# Reading a minibinder interface on a Burkholderia surface antigen

Let's begin with a tryptophan. It sits in a loop of our target, a surface antigen from Burkholderia, and the second and third helices of a 63-residue minibinder gather around it.

Here is the target: MLQARPRQSMNAVRCAVKRSACVLAAVVATTASMVAHAADNTQIGTVAGYSGTMPWAVAVTPDGKRAYVVNTSSSTISVIDVASNTQTGTVAGYTGQLPLDIAVTANGVQAYVVAGNPASVSVIDVATNREIGKISGLAGRPHCVAITPDGKKAFVGTDNADTITVIDVGSRTVTGFVKGYTGLSSSSIAITPDGTKAFVANSVSNTVSVINVGTNTQIGTVAGFTGAAPAGVAITPDGKKAYVTNSNSNTVSVIDVASNTQTGTVSGFTGVAPSGVAFTSAPTSAGTIAYTAYVTNAYSNTVSVIDVASNTQTGVVSGFTGSWPVRVAFTPNGTIAYVVNPASASVSVIRVRGATTLRKSDTAPASGATLLMPFGRYGR

And here is the starting binder: DREEIRKYLKKAKELGLTDVQEQFKFHAEVVKEFPEISPDSAMELFLELMENGITPDDVDLFE

A model of the two together, with the target as the first chain:
């Protein structure tokens, strides 16, 4: 009951006024906090107890309970409890050196971590936070990894071979390489939510390869692509749009997924050396789904907030303190984001939006189509 | 480029940077002045130096 309670005597009225003044002061402090949270897109802290060095990649499990942070120079994988935003440990028995990327399976059972010395893929059991396997036989130094939505296949990009490695998840073996691949130095891979197509950012060749997932073949490159040093790629949950960050041109390319064409760049973009990109969604008051993108800007130490419907930067994350932000991941309900900051050895915690105003986003959707949220985002 | 690596190592040595995280922080600030070097390329360069045991104390190897 939010209404003031009636009082029967003047002493009770004076007591209620004092309590109402205390409640008003608490409401004002809460309202100021809610105005900061109503502006949304605000850093609210860093992960407590974080122990890694050079954090480079982050993924959130599909149940939203855990995040993994890849710490390249300490060769550790931090385990983050999402509810408390606290590091609770590291992946037990981890054997990779200089890890660079992680993807979590859509069913949340396993994670793949790619490491470059020696080249390997570690298989992590999510239930126990333990390395349970290791895949070798890669044709180069791995740099990025993505797992298909059905959990059956993974693609691993490299920085020193002209190949994308194909892994069978069930057998934990390299089964081949993407045929006809023409990219140089793959920095990021994103797979469409329907699992049929992948986009690969090729930072040295300044191209974005289009891969047929079913045949493991490059079917072309994004037509009309204008970016220099493309670094990150992400696909909207509805599978219709992709963003590619271009570190050397300070642009974000807008890609039509159906036609494999660049249709423009994000308007009003202010970031310098954009690197990481991720999407989240939220229901609107009109009953539609709105998409928001975050783009990390390593050289300006900012995180751009982009309205996806208009392809327009609307602001930056307020109060951001990270140095050299390079990757971002959202929780599946879209309320929190994690940003890894290798130059400050920190993981920023960002309030994206208030959880209490959208309780439906905390539950599995009645229909997958309604919430084709963030399986690609957390899994890469 | 050997001369650019030497200048980088000399500056880090003058600043007394002995800890890998502090070395990366310095590297990250230096590369911002070279906008043609992307963050991924800068990270790869730093990792190559680390993997080969090259520290600020090795500046004379690049003369």
């Amino acid at each position: 009951m939010l209404q003031a309670r009636p009082r029967q005597s003047m002493n009770a009225v004076r007591c209620a006024v004092k309590r109402s003044a205390c409640v008003l002061a608490a409401v004002v402090a809460t309202t100021a906090s809610m105005v900061a949270h109503a502006a949304d897109n605000t850093q609210i802290g860093t992960v407590a107890g974080y122990s890694g060095t050079m954090p480079w990649a982050v993924a959130v499990t599909p149940d939203g309970k855990r995040a993994y942070v890849v710490n390249t120079s300490s060769s550790t994988i931090s385990v983050i409890d999402v509810a408390s935003n606290t590091q609770t440990g590291t992946v037990a028995g981890y054997t990779g050196q200089l890890p660079l990327d992680i993807a979590v399976t859509a069913n949340g059972v396993q994670a793949y971590v790619v490491a470059g010395n020696p080249a390997s893929v570690s298989v992590i059991d999510v239930a126990t936070n333990r390395e349970i396997g290791k895949i070798s036989g890669l044709a180069g130094r791995p740099h990025c990894v993505a797992i298909t939505p059905d959990g059956k296949k993974a693609f691993v990009g490299t920085d020193n071979a002209d190949t994308i490695t194909v892994i069978d998840v069930g057998s934990r073996t390299v089964t081949g390489f993407v045929k006809g691949y023409t990219g140089l130095s793959s920095s990021s891979i994103a797979i469409t939510p329907d699992g049929t197509k992948a986009f690969v950012a090729n930072s040295v060749s300044n191209t974005v390869s289009v891969i047929n997932v079913g045949t493991n073949t490059q079917i072309g490159t994004v037509a009309g692509f204008t970016g220099a040093a493309p670094a990150g790629v992400a696909i909207t949950p509805d599978g219709k749009k992709a963003y590619v960050t271009n570190s050397n041109s300070n642009t974000v390319s807008v890609i039509d997924v159906a036609s494999n064409t660049q249709t423009g760049t994000v308007s009003g973009f202010t970031g310098v050396a954009p690197s990481g990109v991720a999407f989240t969604s939220a229901p609107t008051s009109a009953g539609t789904i709105a998409y928001t993108a975050y783009v990390t800007n390593a050289y300006s130490n900012t995180v751009s907030v982009i309205d996806v419907a208009s392809n327009t930067q609307t602001g930056v994350v307020s109060g951001f303190t990270g140095s050299w932000p390079v990757r971002v991941a959202f929780t599946p309900n879209g309320t929190i984001a994690y940003v890894v900051n290798p130059a400050s050895a920190s993981v920023s915690v960002i309030r994206v939006r208030g959880a209490t105003t959208l309780r439906k986003s905390d539950t599995a959707p009645a229909s997958g189509a309604t919430l084709l949220m963030p399986f690609g985002r957390y899994g890469r | 480029d050997r001369e650019e690596i030497r200048k980088y190592l000399k500056k880090a040595k003058e600043l007394g940077l002995t800890d890998v995280q502090e070395q990366f922080k310095f590297h990250a600030e230096v590369v911002k002045e070279f906008p043609e070097i992307s963050p991924d390329s800068a990270m790869e360069l730093f990792l190559e130096l680390m993997e080969n045991g090259i520290t600020p104390d090795d500046v004379d190897l690049f003369e």

Every structure and effect we discuss is computed, and none is measured. Each mutant carries swaps in the binder and is compared with its parent, the running best.

## Polar contacts along the two helices

We start with E48→Q, on helix 3, where the glutamate only grazes the target's R141. The swap has essentially no effect on predicted binding, so we keep the starting design. The glutamine finds no lasting partner, which suggests that this passing contact contributes little.

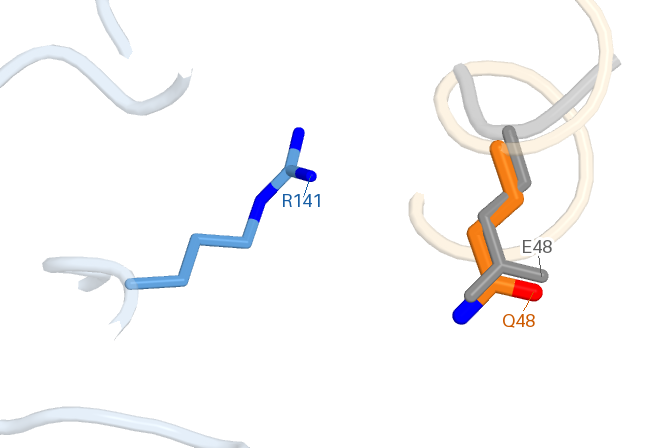
Here is E48→Q near target R141, with the old side chain in gray, the new one in orange and the target in blue. In every panel, a dashed line is a polar contact in that particular model; a bond that most other predictions lack is treated as absent in the text.

Now take Q21→V, on helix 2. This glutamine hydrogen-bonds to the target backbone at M54 and P342 and rests against A345. When you put valine there, predicted affinity falls, and Q21 stays. Valine merely brushes target T53. A branched, nonpolar side chain may be a poor match for these polar backbone groups.

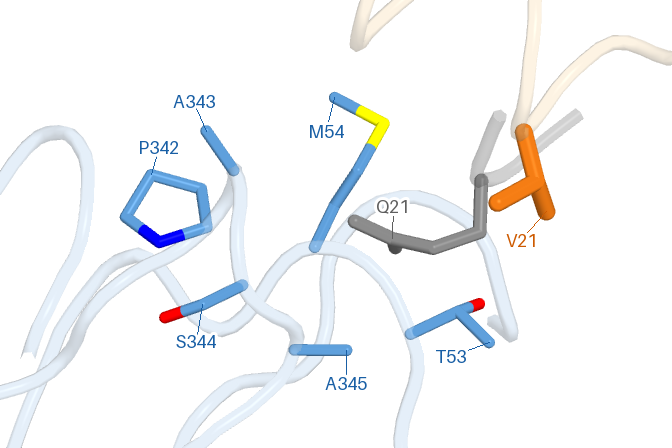
Q21→V appears beside target T53, M54, P342 and A345.

Next comes E4→A/E44→F. E4, on helix 1, has no stable target contact. E44, on helix 3, hydrogen-bonds to target H143 but also lies against the negatively charged D159. At a quick pass, the pair seems to help predicted binding, and it becomes the running best.

A4 stays out of the interface, while F44 nestles against target L100, R141, H143 and D159. Trading charge repulsion for broad aromatic packing is the likely benefit, although neither swap is tested alone.

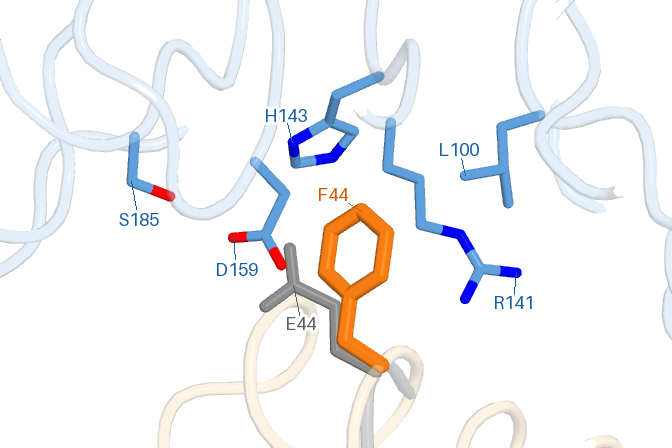
E44→F is shown among target L100, R141, H143 and D159.

## Helix 2 and the fold behind it

Consider F24→A/E48→D. The F24 ring, on helix 2, lies against target M54, W324, P342 and A343, while E48 now sits near the like charge of target D159. With these swaps in place, the target is predicted to be engaged worse than by the running best, so we drop both.

D48 gains a salt bridge to target R141, but A24 reaches only M54, and the binder's Q21 loses its hydrogen bonds. The missing ring plausibly costs more than the salt bridge returns.

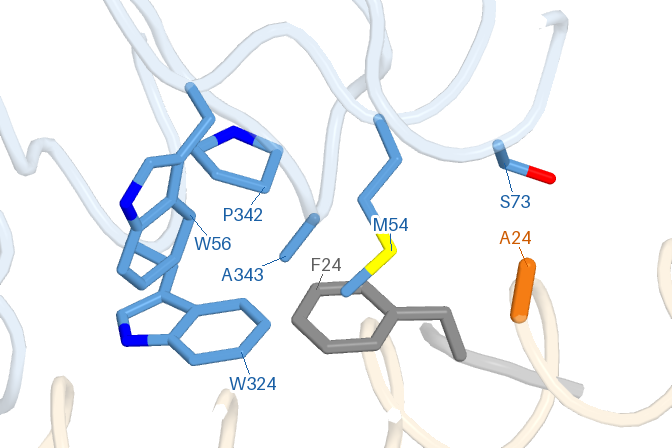
F24→A faces target M54, W324, P342 and A343.

What about V20→A/Q21→S? V20 skims target S73, and Q21 makes its backbone bonds while touching target T53 and A345. Probably, going by the prediction, the pair leaves the binder holding on just as tightly. The running best is unchanged.

A20 has no steady partner, S21 touches target T53, and binder M50 picks up target S73. So the glutamine's bonds look dispensable here. Perhaps a small polar serine fits where valine does not, or the new packing compensates.

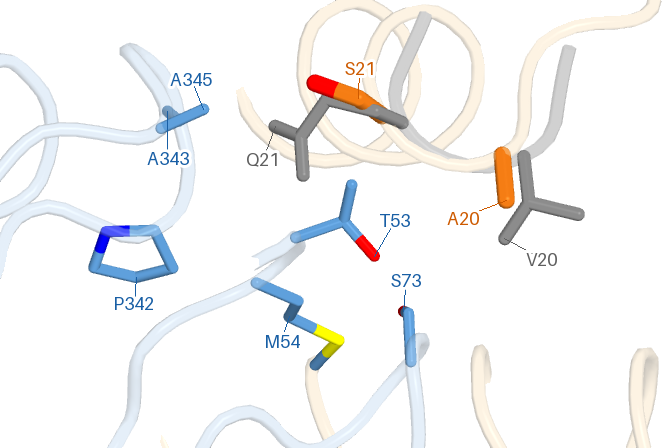
V20→A/Q21→S is drawn with target T53, M54, S73 and P342.

Further along helix 2 we have Q23→L, at a position with no consistent target contact. The swap improves predicted binding, and we carry it forward.

The leucine does not engage the target either, but its neighbours adjust. Binder V20 settles against target M54 and S73, and binder H27 hydrogen-bonds to target Y299, while Q21 gives up part of its hold. Leucine favors helices, so it may act through the binder's own fold.

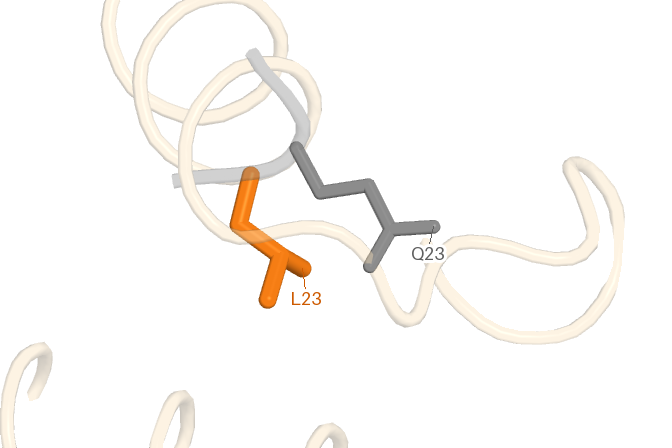
Q23→L is shown with no target residue close enough to draw.

K11→R/F26→T changes helices 1 and 2, and neither original residue holds on to the target. When you put this pair into the binder, predicted affinity rises sharply, giving a new running best.

Neither new side chain makes steady contact. Binder Q21 regains its hold on target T53, M54 and A345, while binder H27 and V20 let go of Y299 and M54, respectively. These contacts don't explain so large a gain, and we cannot divide the credit between the swaps.

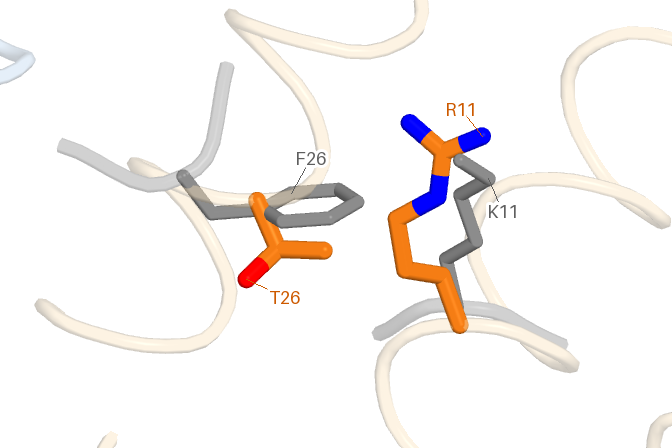
K11→R/F26→T is shown with the old binder laid onto the new pose and no target residue within drawing range.

## The loop and the start of helix 3

Now try K25→D/P39→D. K25, on helix 2, just reaches target A343. P39, at the start of helix 3, tucks against target A273, A298, Y299 and W324. On a quick look, the pair seems to hurt predicted binding badly, and we leave it behind.

No reliable bound arrangement emerges, so there are no new contacts to read. Burying a carboxylate in the proline's largely nonpolar niche should be costly, but the charge reversal at position 25 could also contribute.

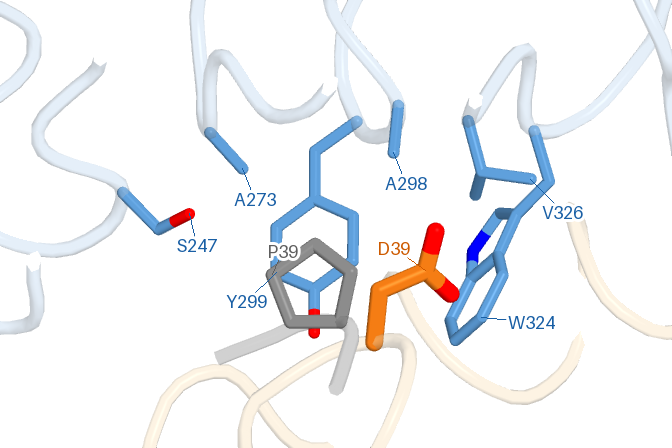
P39→D is laid onto the earlier design's pose, near target A273, A298, Y299 and W324.

In the preceding loop, I37→F changes a residue whose backbone hydrogen-bonds to target Y299. With phenylalanine in place, the modelled target is engaged about as well as by the running best, and I37 remains.

The bond survives, as you might expect when the main chain supplies it. Elsewhere, gains and losses may cancel: binder V31 and S38 gain contacts, while K32 and E51 lose hydrogen bonds.

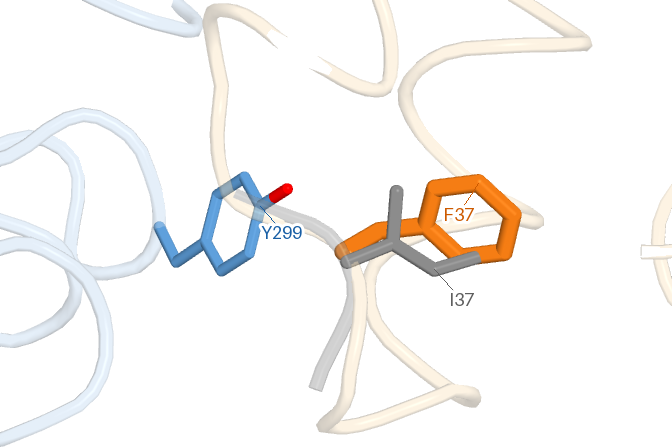
I37→F sits beside target Y299.

Next door is E36→T, where the glutamate's backbone hydrogen-bonds to target N248. This swap probably leaves the modelled grip just as tight, and we don't adopt it. Threonine keeps the bond, although binder K32 loses its link to target N301. Again, the backbone appears to matter more than the side chain.

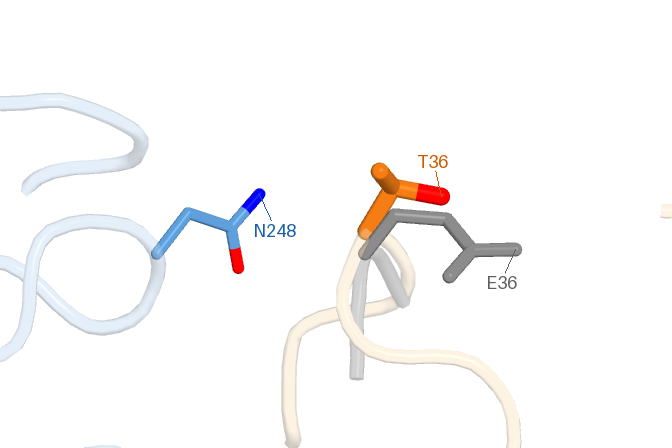
E36→T is pictured with target N248.

## Around the target's W324 and M54

Back on helix 2, we have A28→I. The alanine lies against target W324 and makes a backbone hydrogen bond with it. The swap greatly weakens predicted binding, so alanine stays.

Isoleucine touches target W324 and A343, but the hydrogen bond disappears, and binder V20, Q21 and K32 all lose contacts. The extra bulk probably keeps the helix from seating closely.

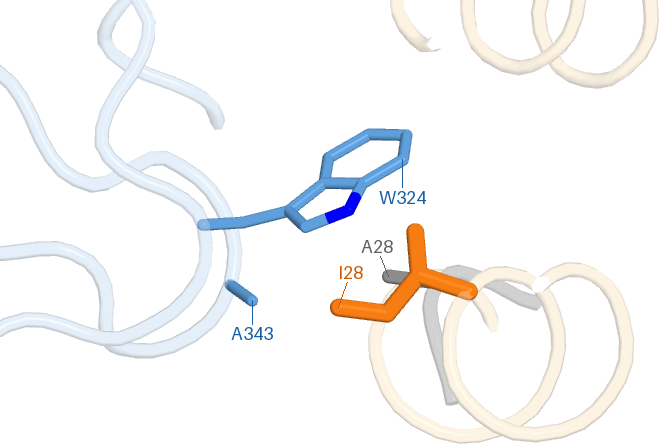
A28→I appears next to target W324 and A343.

F24→L/F46→Y alters two rings. F24 spans target M54, W324, P342 and A343, and F46, on helix 3, touches M54. When you make both swaps, computed affinity falls steeply, and neither is kept.

Yet L24 retains the same partners, and Y46 adds target W324. Binder H27 and S38 gain contacts with target Y299, while V20 and Q21 lose some of theirs. Touching the same residues need not mean fitting them equally well. Leucine may lack the necessary flat face, or the tyrosine hydroxyl may be awkward to bury.

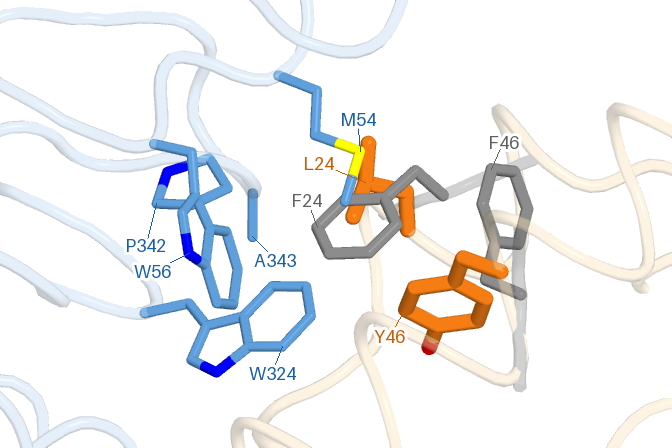
F24→L/F46→Y is shown with target M54, W56, W324, P342 and A343.

Q21→Y/P39→L replaces both the glutamine bonded to the target's M54 and P342 backbone and the proline seated by its Y299 and W324. At first pass, this seems to hurt predicted binding severely, and the running best stands.

The binder shifts on the target. Y21 makes only glancing contacts, and L39 keeps target A298, Y299 and W324 but loses A273. Either larger side chain could be spoiling the fit.

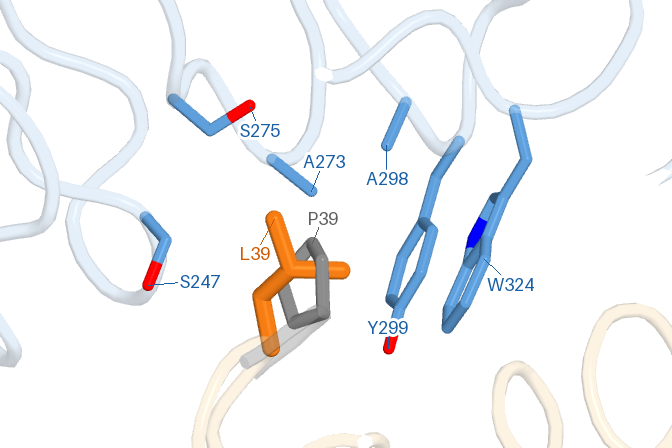
P39→L is drawn among target A273, A298, Y299 and W324.

Now look at F24→M, a lone swap of the ring that bridges target M54, W324, P342 and A343. With methionine in place, predicted engagement is far worse than with the running best, so we retain F24.

Methionine keeps target M54 and W324 but loses P342 and A343. The binder shifts, and its A28 loses the hydrogen bond to W324. Together with the alanine and leucine mutants, this suggests that the site prefers a broad, rigid ring.

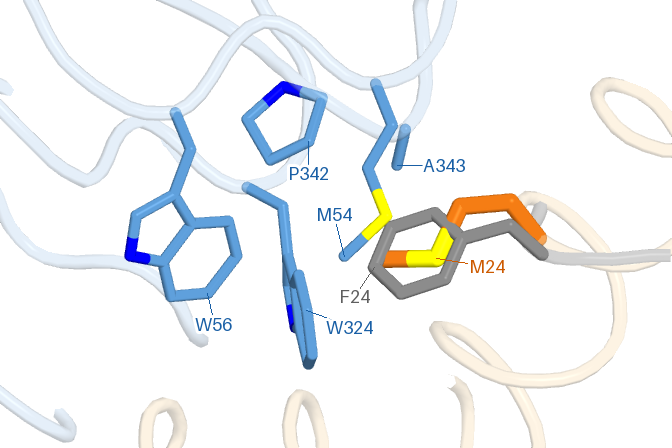
F24→M is seen against target M54, W324, P342 and A343.

## The interface as a whole

The overall best design carries E4→A/K11→R/Q23→L/F26→T/E44→F. It has a confidently modelled interface and is predicted to bind far better than the starting design.

Here is its sequence: DREAIRKYLKRAKELGLTDVQELFKTHAEVVKEFPEISPDSAMFLFLELMENGITPDDVDLFE

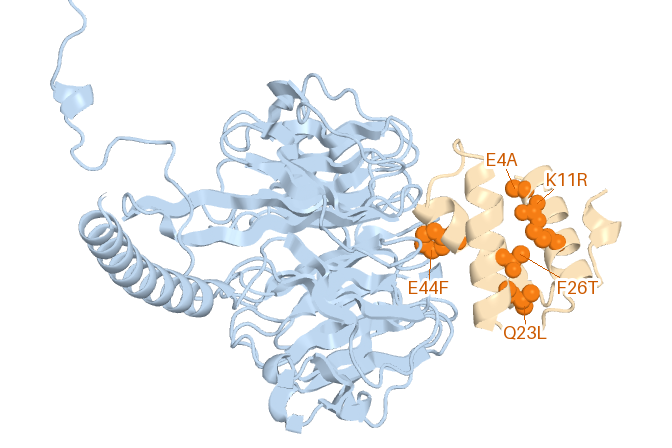
The whole final complex shows the target in pale blue and the binder in pale orange, with side chains that differ from the start as orange spheres.

So what does this target want? Around its W324, the predictions favor a binder with phenylalanine at 24, a small alanine at 28 and, on evidence from paired swaps, proline at 39. Near the target's H143 and D159, they appear to favor an aromatic residue over an acid at binder position 44.

The modelled interface also rests on features never varied here: nonpolar packing by binder M43 and L47, and salt bridges from binder D40 and E51 to target R327 and R141, respectively.

Binder position 21 seems suited to a modest polar side chain, while 36, 37 and 48 tolerate the single swaps tried. Away from the contact surface, the predictions favor keeping L23 and the R11/T26 pair. Above all, they counsel against removing the ring at 24, adding bulk at 28 or, less certainly, putting charge or bulk at 39.